# Mutating an antibody Fv against a DUF3850 domain-containing protein

The target is a DUF3850 domain-containing protein: MSNTVHKKILPEYFDLVKKGIKKFELRKDEDDIQVNDFLVLDEWNGKEYTGRYVAEQVVYVLRNASQYGLMEGYCIIGFY

The starting Fv, numbered sequentially along each chain: VH: QVQLQQWGAGLLKPSETLSLTCGVYGELFSRDHLSWVRQPPGKRLEWIGEILNLRFVNYHPSLKSRVTISLDMSKNQFSLNLTSVTAADTAVYFCARLDQDGTLEDWPWGQGTLVTVSS VL: DIQMTQSPSFVSASVGDRVTITCRASQGISKFLAWYQQKPGKAPKLVIYAASNLQSGVPSRFSGSGSGTEFTLTISSLQPEDFATYYCQHDGRYTSFGQGTKLEIK

Predicted structure:
Amino acid sequence: MSNTVHKKILPEYFDLVKKGIKKFELRKDEDDIQVNDFLVLDEWNGKEYTGRYVAEQVVYVLRNASQYGLMEGYCIIGFY
Amino acid sequence: QVQLQQWGAGLLKPSETLSLTCGVYGELFSRDHLSWVRQPPGKRLEWIGEILNLRFVNYHPSLKSRVTISLDMSKNQFSLNLTSVTAADTAVYFCARLDQDGTLEDWPWGQGTLVTVSS
Amino acid sequence: DIQMTQSPSFVSASVGDRVTITCRASQGISKFLAWYQQKPGKAPKLVIYAASNLQSGVPSRFSGSGSGTEFTLTISSLQPEDFATYYCQHDGRYTSFGQGTKLEIK
Repeated sequence: MSNTVHKKILPEYFDLVKKGIKKFELRKDEDDIQVNDFLVLDEWNGKEYTGRYVAEQVVYVLRNASQYGLMEGYCIIGFY
Repeated sequence: QVQLQQWGAGLLKPSETLSLTCGVYGELFSRDHLSWVRQPPGKRLEWIGEILNLRFVNYHPSLKSRVTISLDMSKNQFSLNLTSVTAADTAVYFCARLDQDGTLEDWPWGQGTLVTVSS
Repeated sequence: DIQMTQSPSFVSASVGDRVTITCRASQGISKFLAWYQQKPGKAPKLVIYAASNLQSGVPSRFSGSGSGTEFTLTISSLQPEDFATYYCQHDGRYTSFGQGTKLEIK
């Protein structure tokens, strides 16, 4: 059972994800995102959605890593 | 260069399920929008929905309860099922690979399939 | 949903004329608008992508411009083969097509 999590993304980072260069997102862990969920990144230019989006299937989530410098309550979401 | 070819039954009775298949000949791109679009006689193009990488689907809200789009990676095919058809679903149906920004070299469309739902 | 509104719905013009078609988006879509040409019984063909980029194999008499909410397609010198219906399209959260502009030759 997969869930879908939506997040805004600025244009420069959107382009990197779409090209397959940027394969992760650092976010507050407010949605309990899990491996095999979809992360939908909606391009937001600071004023409005541009309409572009990408959907990525989550393959890894780093949590509880404050000993490595990850701020408490944040996660790193990996995708292909 | 990618080519799309589509097939499926073109004559239906009310309440039947429309089933169309689109074959993709060439390289599938993981972030492409593999879409179904229809055009009722004499009317504008209407987007039905799409399937993206790893089977993420996005359907037009007005059709979401009746539509299923699926991808068969082993056959390089994606399909459309539309349940409980009525005369209002009579249209030419196209499959297409669309792009939001021109990253793709081409934006191929299938040849179209006329689907007629008898009254 | 982003709605696309084309004007005019119908153009009657002669070979050699300059024709301009306008598309308005209900909200800003940056440059992410395409123009398609469709002839009867055929699938649409892409003419312009990302507002102003000419698709490979499309004659240079076609051009596009605009960003944000206002976009235009221009044919600088109409040819007989340009008789068709033209659609603007935005592929976003939900893909939207304009209602079309039918271009007839006088």

All structures and outcomes below are computed predictions, and none has been checked by experiment.

## Round 1

VH L54F/F56R with VL F32L is expected to hurt relative to the starting Fv, our first parent sequence. In the parent, VH F56 rests against target F38, V40 and A55, VL F32 lies on target T50 and R52, and VH L54 has no stable contact. The variant cannot be placed reliably, so its contacts are unknown, but removing both packed rings is a plausible cause.

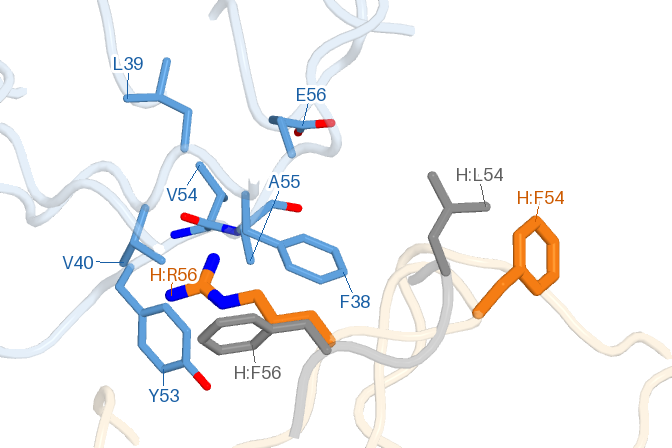
VH L54F/F56R overlaid on the parent's pose near target F38, V40, A55 and E56, with old side chains gray, new ones orange and target residues blue. The close-ups each come from a single predicted structure, whose polar contacts are dashed; only those that persist from model to model count as bonds in the text.

## Round 2

Combining VH R31Q/N58F with VL I29S is expected to hurt. VH R31 forms a salt bridge with target E56 and hydrogen bonds to the backbone of target V17 and Y80. VH N58 hydrogen bonds to target Y53, while VL I29 only grazes target T50. No dependable pose emerges, though glutamine lacks the charge for that salt bridge and phenylalanine cannot replace asparagine's hydrogen bond.

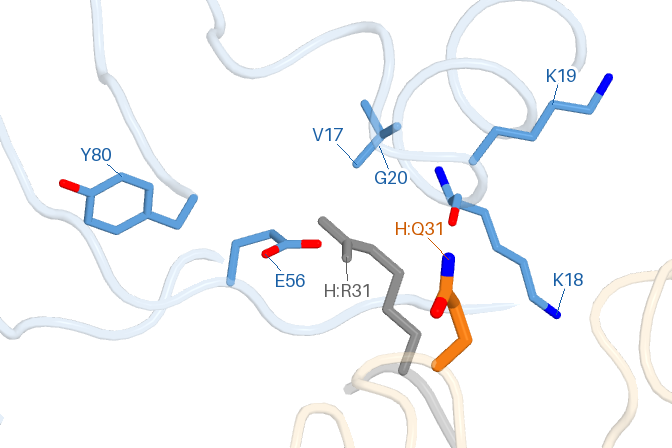
VH R31Q overlaid on the parent's pose, with target V17, K18, E56 and Y80.

## Round 3

VH F56L plus VL F32V/D91Y is expected to hurt, leaving the parent sequence unchanged. Smaller aliphatic groups replace the packed rings at VH 56 and VL 32, and a bulky tyrosine replaces VL D91, which has no persistent contact. The variant's placement is uncertain, but as in round 1, lost aromatic surface may be responsible.

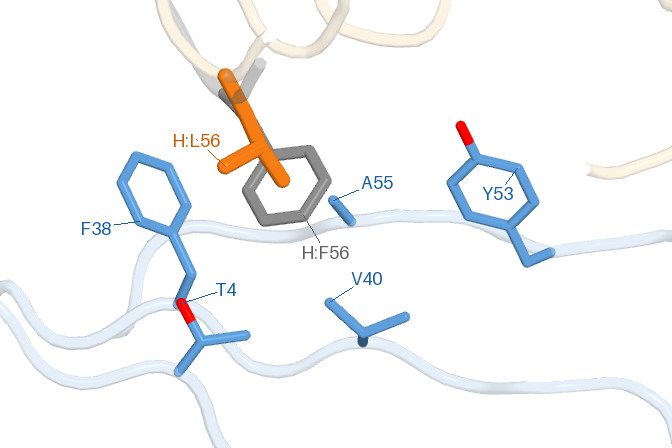
VH F56L with target T4, F38, V40, Y53 and A55.

## Round 4

VH H33V with VL S30D/R93Y is expected to help, and this becomes the parent sequence. In CDR-L3, VL R93 has a salt bridge to target D42 and hydrogen bonds to target H6 and, backbone to backbone, G51. Tyrosine exchanges these for packing against target H6, V40 and Y53, a patch that appears to suit a ring.

In CDR-L1, VL S30 has no lasting contact, whereas aspartate hydrogen bonds to target N45, packs against T50 and bonds through its backbone to E48, despite their like charges. Meanwhile, VH 33 stops packing against target Y53, VH R31 loses its bond to target Y80, and VH D99 loses its salt bridge to target K18. The VL gains may outweigh these losses, but no mutation is tested alone.

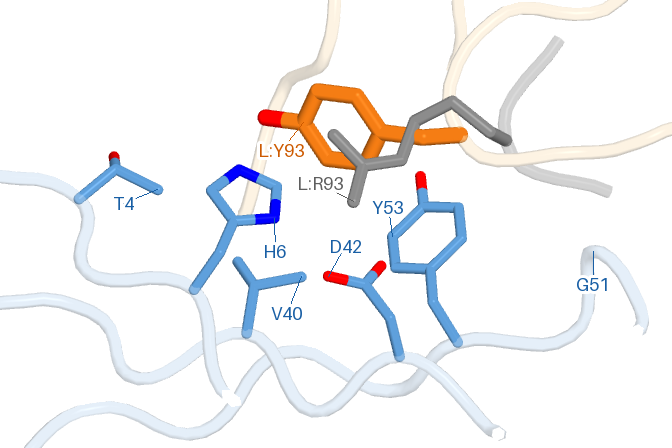
VL R93Y with target H6, V40, D42, G51 and Y53.

## Round 5

Adding VH L34W/L52N and VL F32Y is expected to help, and all three are carried forward. VL Y32 keeps the ring against target T50 and R52 and adds a hydrogen bond to R52. In CDR-H2, VH 52 trades packing against target Y53 for a hydrogen bond to the target A55 backbone. VH 34 makes no steady contact before or after.

Elsewhere, VH L54 settles against target E56, VH R31 approaches the like-charged target K23, and VH N53 and N58 lose their bonds to target A55 and Y53, respectively. The added hydroxyl is an attractive explanation, but credit belongs to the set.

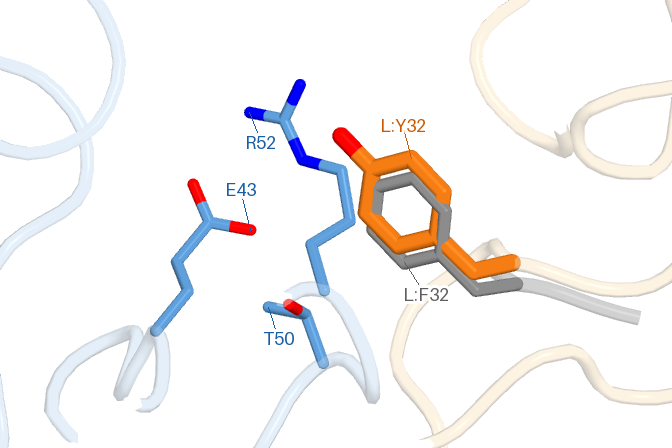
VL F32Y with target E43, T50 and R52.

## Round 6

VH E50D/D101L is expected to hurt badly. VH E50 packs against and hydrogen bonds to target Y53, which the shorter aspartate hardly reaches. In CDR-H3, VH D101 forms salt bridges with target K18 and R52, whereas leucine offers only packing and a backbone hydrogen bond to K18. VH N52 also loses its bond to target A55, and VH F56 leaves target Y53. Both reach and charge probably matter.

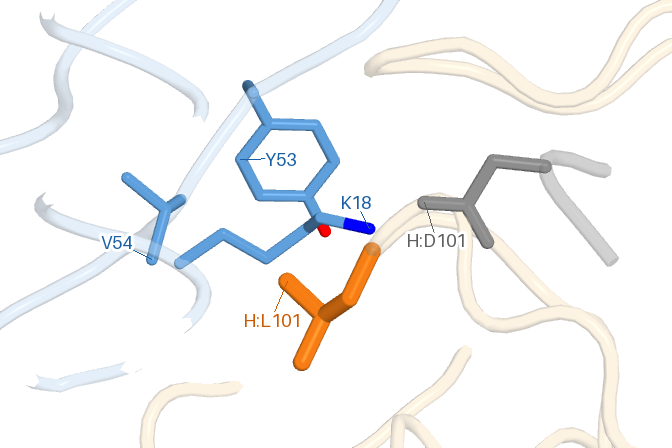
VH D101L, with the parent overlaid on the new pose, beside target K18, Y53 and V54.

## Round 7

The VL mutations D30H/Y32D/Y93F are expected to hurt substantially. VL H30 keeps the contacts with target E48 and T50 but drops the hydrogen bond to N45. VL D32 merely brushes target T50, G51 and R52, giving up tyrosine's packing and hydrogen bond. Since VL F93 still covers target H6, V40 and Y53, the CDR-L1 changes are the likelier cause.

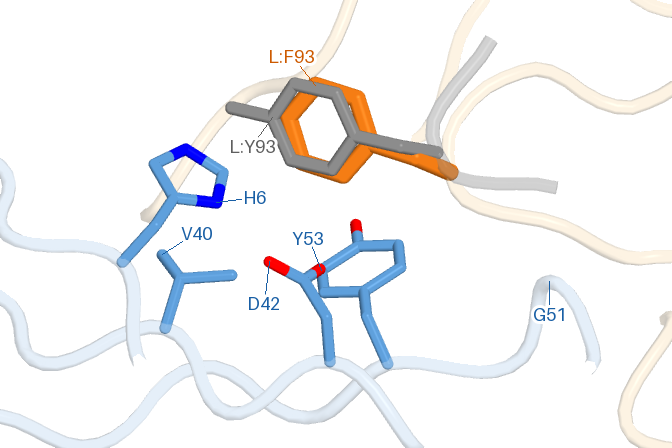
VL Y93F with target H6, V40, D42, G51 and Y53.

## Round 8

Pairing VH F56M with VL D30H is expected to hurt severely. In the current parent sequence, VH F56 spans target T4, F38, V40, Y53 and A55, and VL D30 holds the target loop at N45, E48 and T50. There is no trustworthy pose for the variant. Flexible methionine may substitute poorly for a flat ring, but VL D30H also appears in round 7 and could contribute.

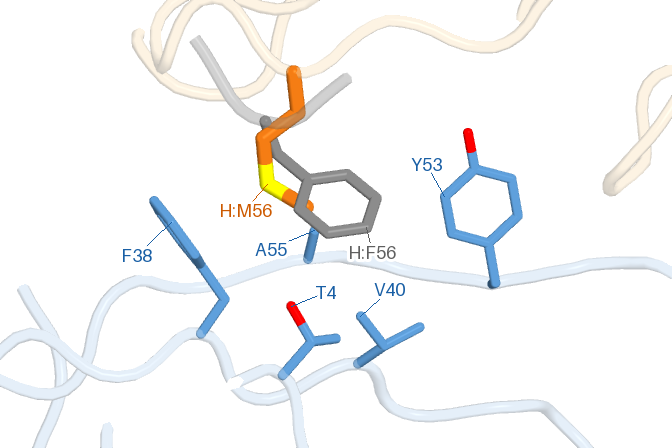
VH F56M with target T4, F38, V40, Y53 and A55.

## Round 9

VL H90S/G92V, in CDR-L3, is expected to hurt a great deal. Both original residues only skim the target around G51. Serine loses that contact, while valine packs against target G51. However, VL D30 loses its bonds to target N45 and E48, and VL Y93 comes off target V40. The mutations may reshape the loop and displace more useful neighbours.

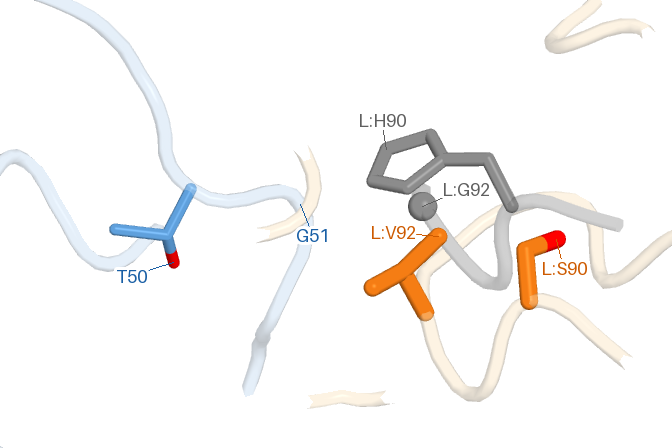
VL H90S/G92V with target T50 and G51.

## Round 10

Together, VH R31H/D101N and VL Y32W are expected to hurt. VH H31 gives up arginine's salt bridge to target E56 and its packing against K18. VH N101 stays on target R52 with a backbone hydrogen bond, but forms no salt bridges. VL W32 packs against target R52 without tyrosine's hydrogen bond or T50 contact, and VL D30 loses its hydrogen bonds too. Lost charge pairing plausibly explains part of the cost.

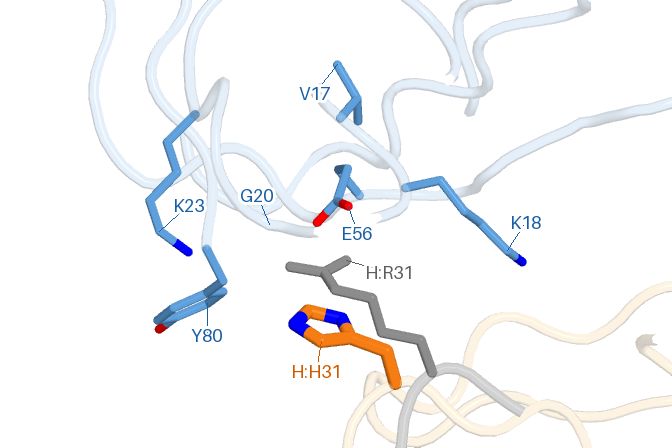
VH R31H with target K18, K23, E56 and Y80.

## Round 11

VL D30L/H90Q/Y93F is expected to hurt considerably. VL L30 still packs against target T50 but bonds to neither N45 nor E48, and VL Q90 loses histidine's faint contact. VL F93 gains a backbone bond to target G51 and keeps Y53, but leaves H6 and V40. Phenylalanine retains that packing in round 7, so the missing hydroxyl alone is an unlikely explanation. New bonds from VL Q27 and G28 to the target loop apparently do not compensate.

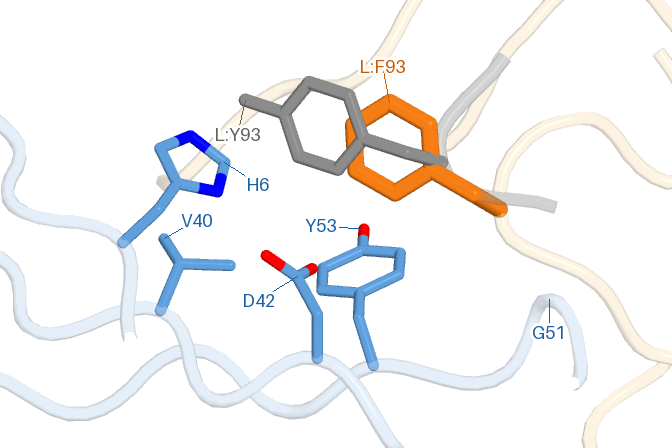
VL Y93F shown beside target H6, V40, G51 and Y53.

## Round 12

VH E50G/L54M with VL D30M is expected to hurt sharply. Glycine removes the VH 50 contacts with target Y53, which VH F56 also leaves, and VH 54 shifts from target E56 to Q57. VL M30, like leucine, keeps only the packing against target T50. Although VH Q100 gains hydrogen bonds to target K18 and the Y53 backbone, the lost acidic side chains seem to matter more.

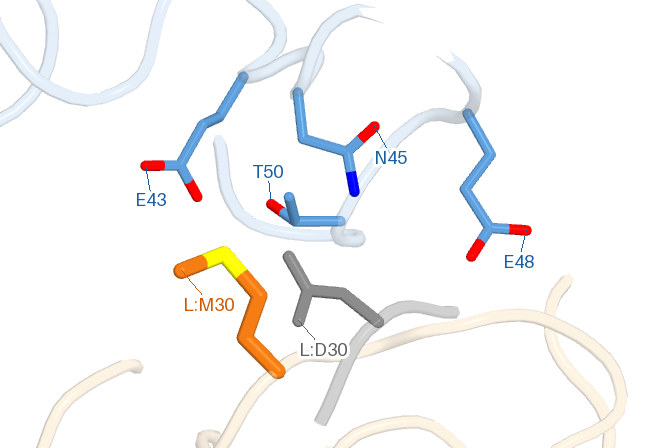
VL D30M with target E43, N45, E48 and T50.

## Round 13

VH R55P plus VL G28T is expected to hurt greatly. VH 55 only grazes target F38 either way, and VL T28 turns a light touch on target E48 into packing, so the direct contacts do not explain the result. Proline may distort CDR-H2, since VH N52 loses its bond to target A55 and VH F56 no longer packs against target Y53.

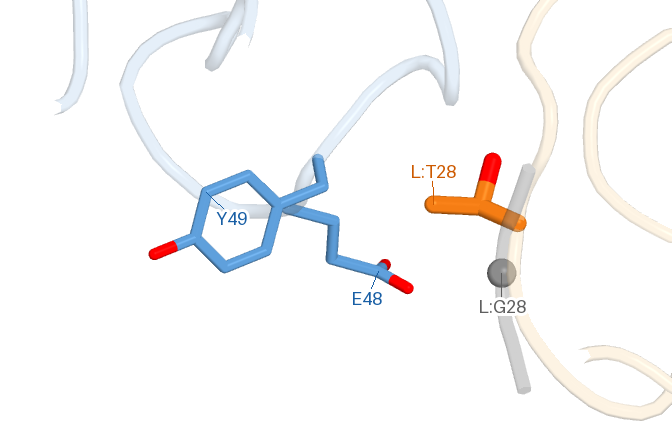
VL G28T with target E48 and Y49.

## Round 14

VH V33R/W107Y is expected to help, and both mutations join the parent sequence. In CDR-H1, VH V33 has no stable contact, but the longer arginine lies against target Y53 and hydrogen bonds to both its backbone and its side chain. VH N58 also regains its bond to that tyrosine. VH 107 has no steady contact either way, so arginine is the more evident contributor, though an indirect effect of W107Y remains possible.

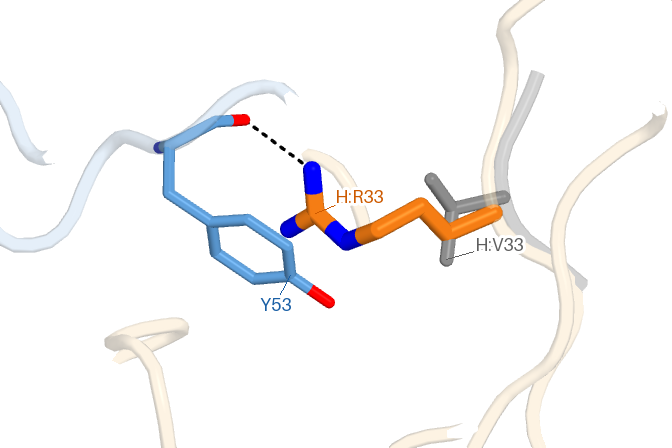
VH V33R with target Y53.

## Round 15

VH N52D/T103E with VL D91A is expected to hurt, so the parent sequence stays. Before and after mutation, these positions make only glancing contact with target A55, K18 and G51, respectively, and VH E103 forms no salt bridge with the lysine. VH N58 loses its hydrogen bond to target Y53, which may contribute, but the contacts otherwise explain little.

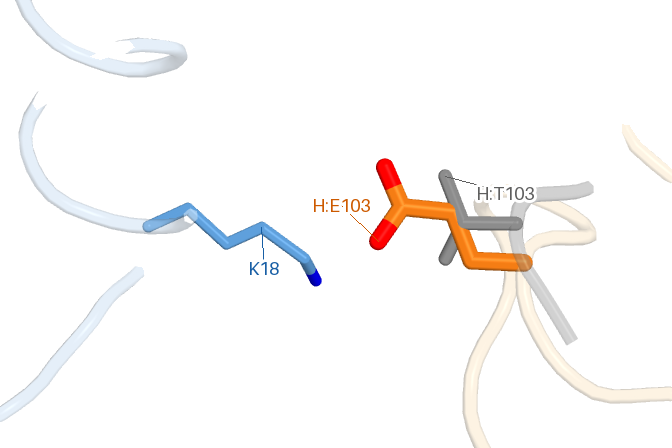
VH T103E with target K18.

## The resulting design and what the target wants

The best design comes from round 14: VH: QVQLQQWGAGLLKPSETLSLTCGVYGELFSRDRWSWVRQPPGKRLEWIGEINNLRFVNYHPSLKSRVTISLDMSKNQFSLNLTSVTAADTAVYFCARLDQDGTLEDYPWGQGTLVTVSS VL: DIQMTQSPSFVSASVGDRVTITCRASQGIDKYLAWYQQKPGKAPKLVIYAASNLQSGVPSRFSGSGSGTEFTLTISSLQPEDFATYYCQHDGYYTSFGQGTKLEIK

It carries VH H33R/L34W/L52N/W107Y and VL S30D/F32Y/R93Y. Together these are expected to help greatly relative to the start, with moderate confidence in the modelled interface.

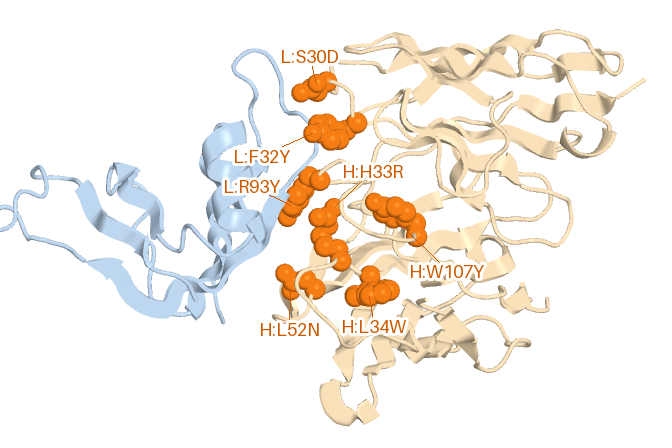
The final complex, with the target pale blue, the binder pale orange and side chains that differ from the start as orange spheres.

The predictions favor surrounding target Y53 with hydrogen-bonding partners: arginine at VH 33, glutamate at VH 50 and asparagine at VH 58. They also favor aromatic rings, with VH F56 and VL Y93 covering the target strands around V40 and Y53, and VL Y32 both packing against and bonding to target R52.

Charge pairing and loop contacts complete the modelled site. VH R31 meets target E56, VH D99 and D101 meet target K18, and VH D101 also reaches target R52. At VL 30, aspartate is the only residue tried that bonds to target N45.

Because every round combines mutations, the cautions for individual positions are inferences. The predictions disfavor non-aromatic residues at VH 56 and VL 32, shortening VH E50, neutralizing VH R31 or D101, and replacing VL D30. They also argue against adding proline or replacing glycine in the contacting loops, where a residue with little contact of its own may position the ones that carry the interface.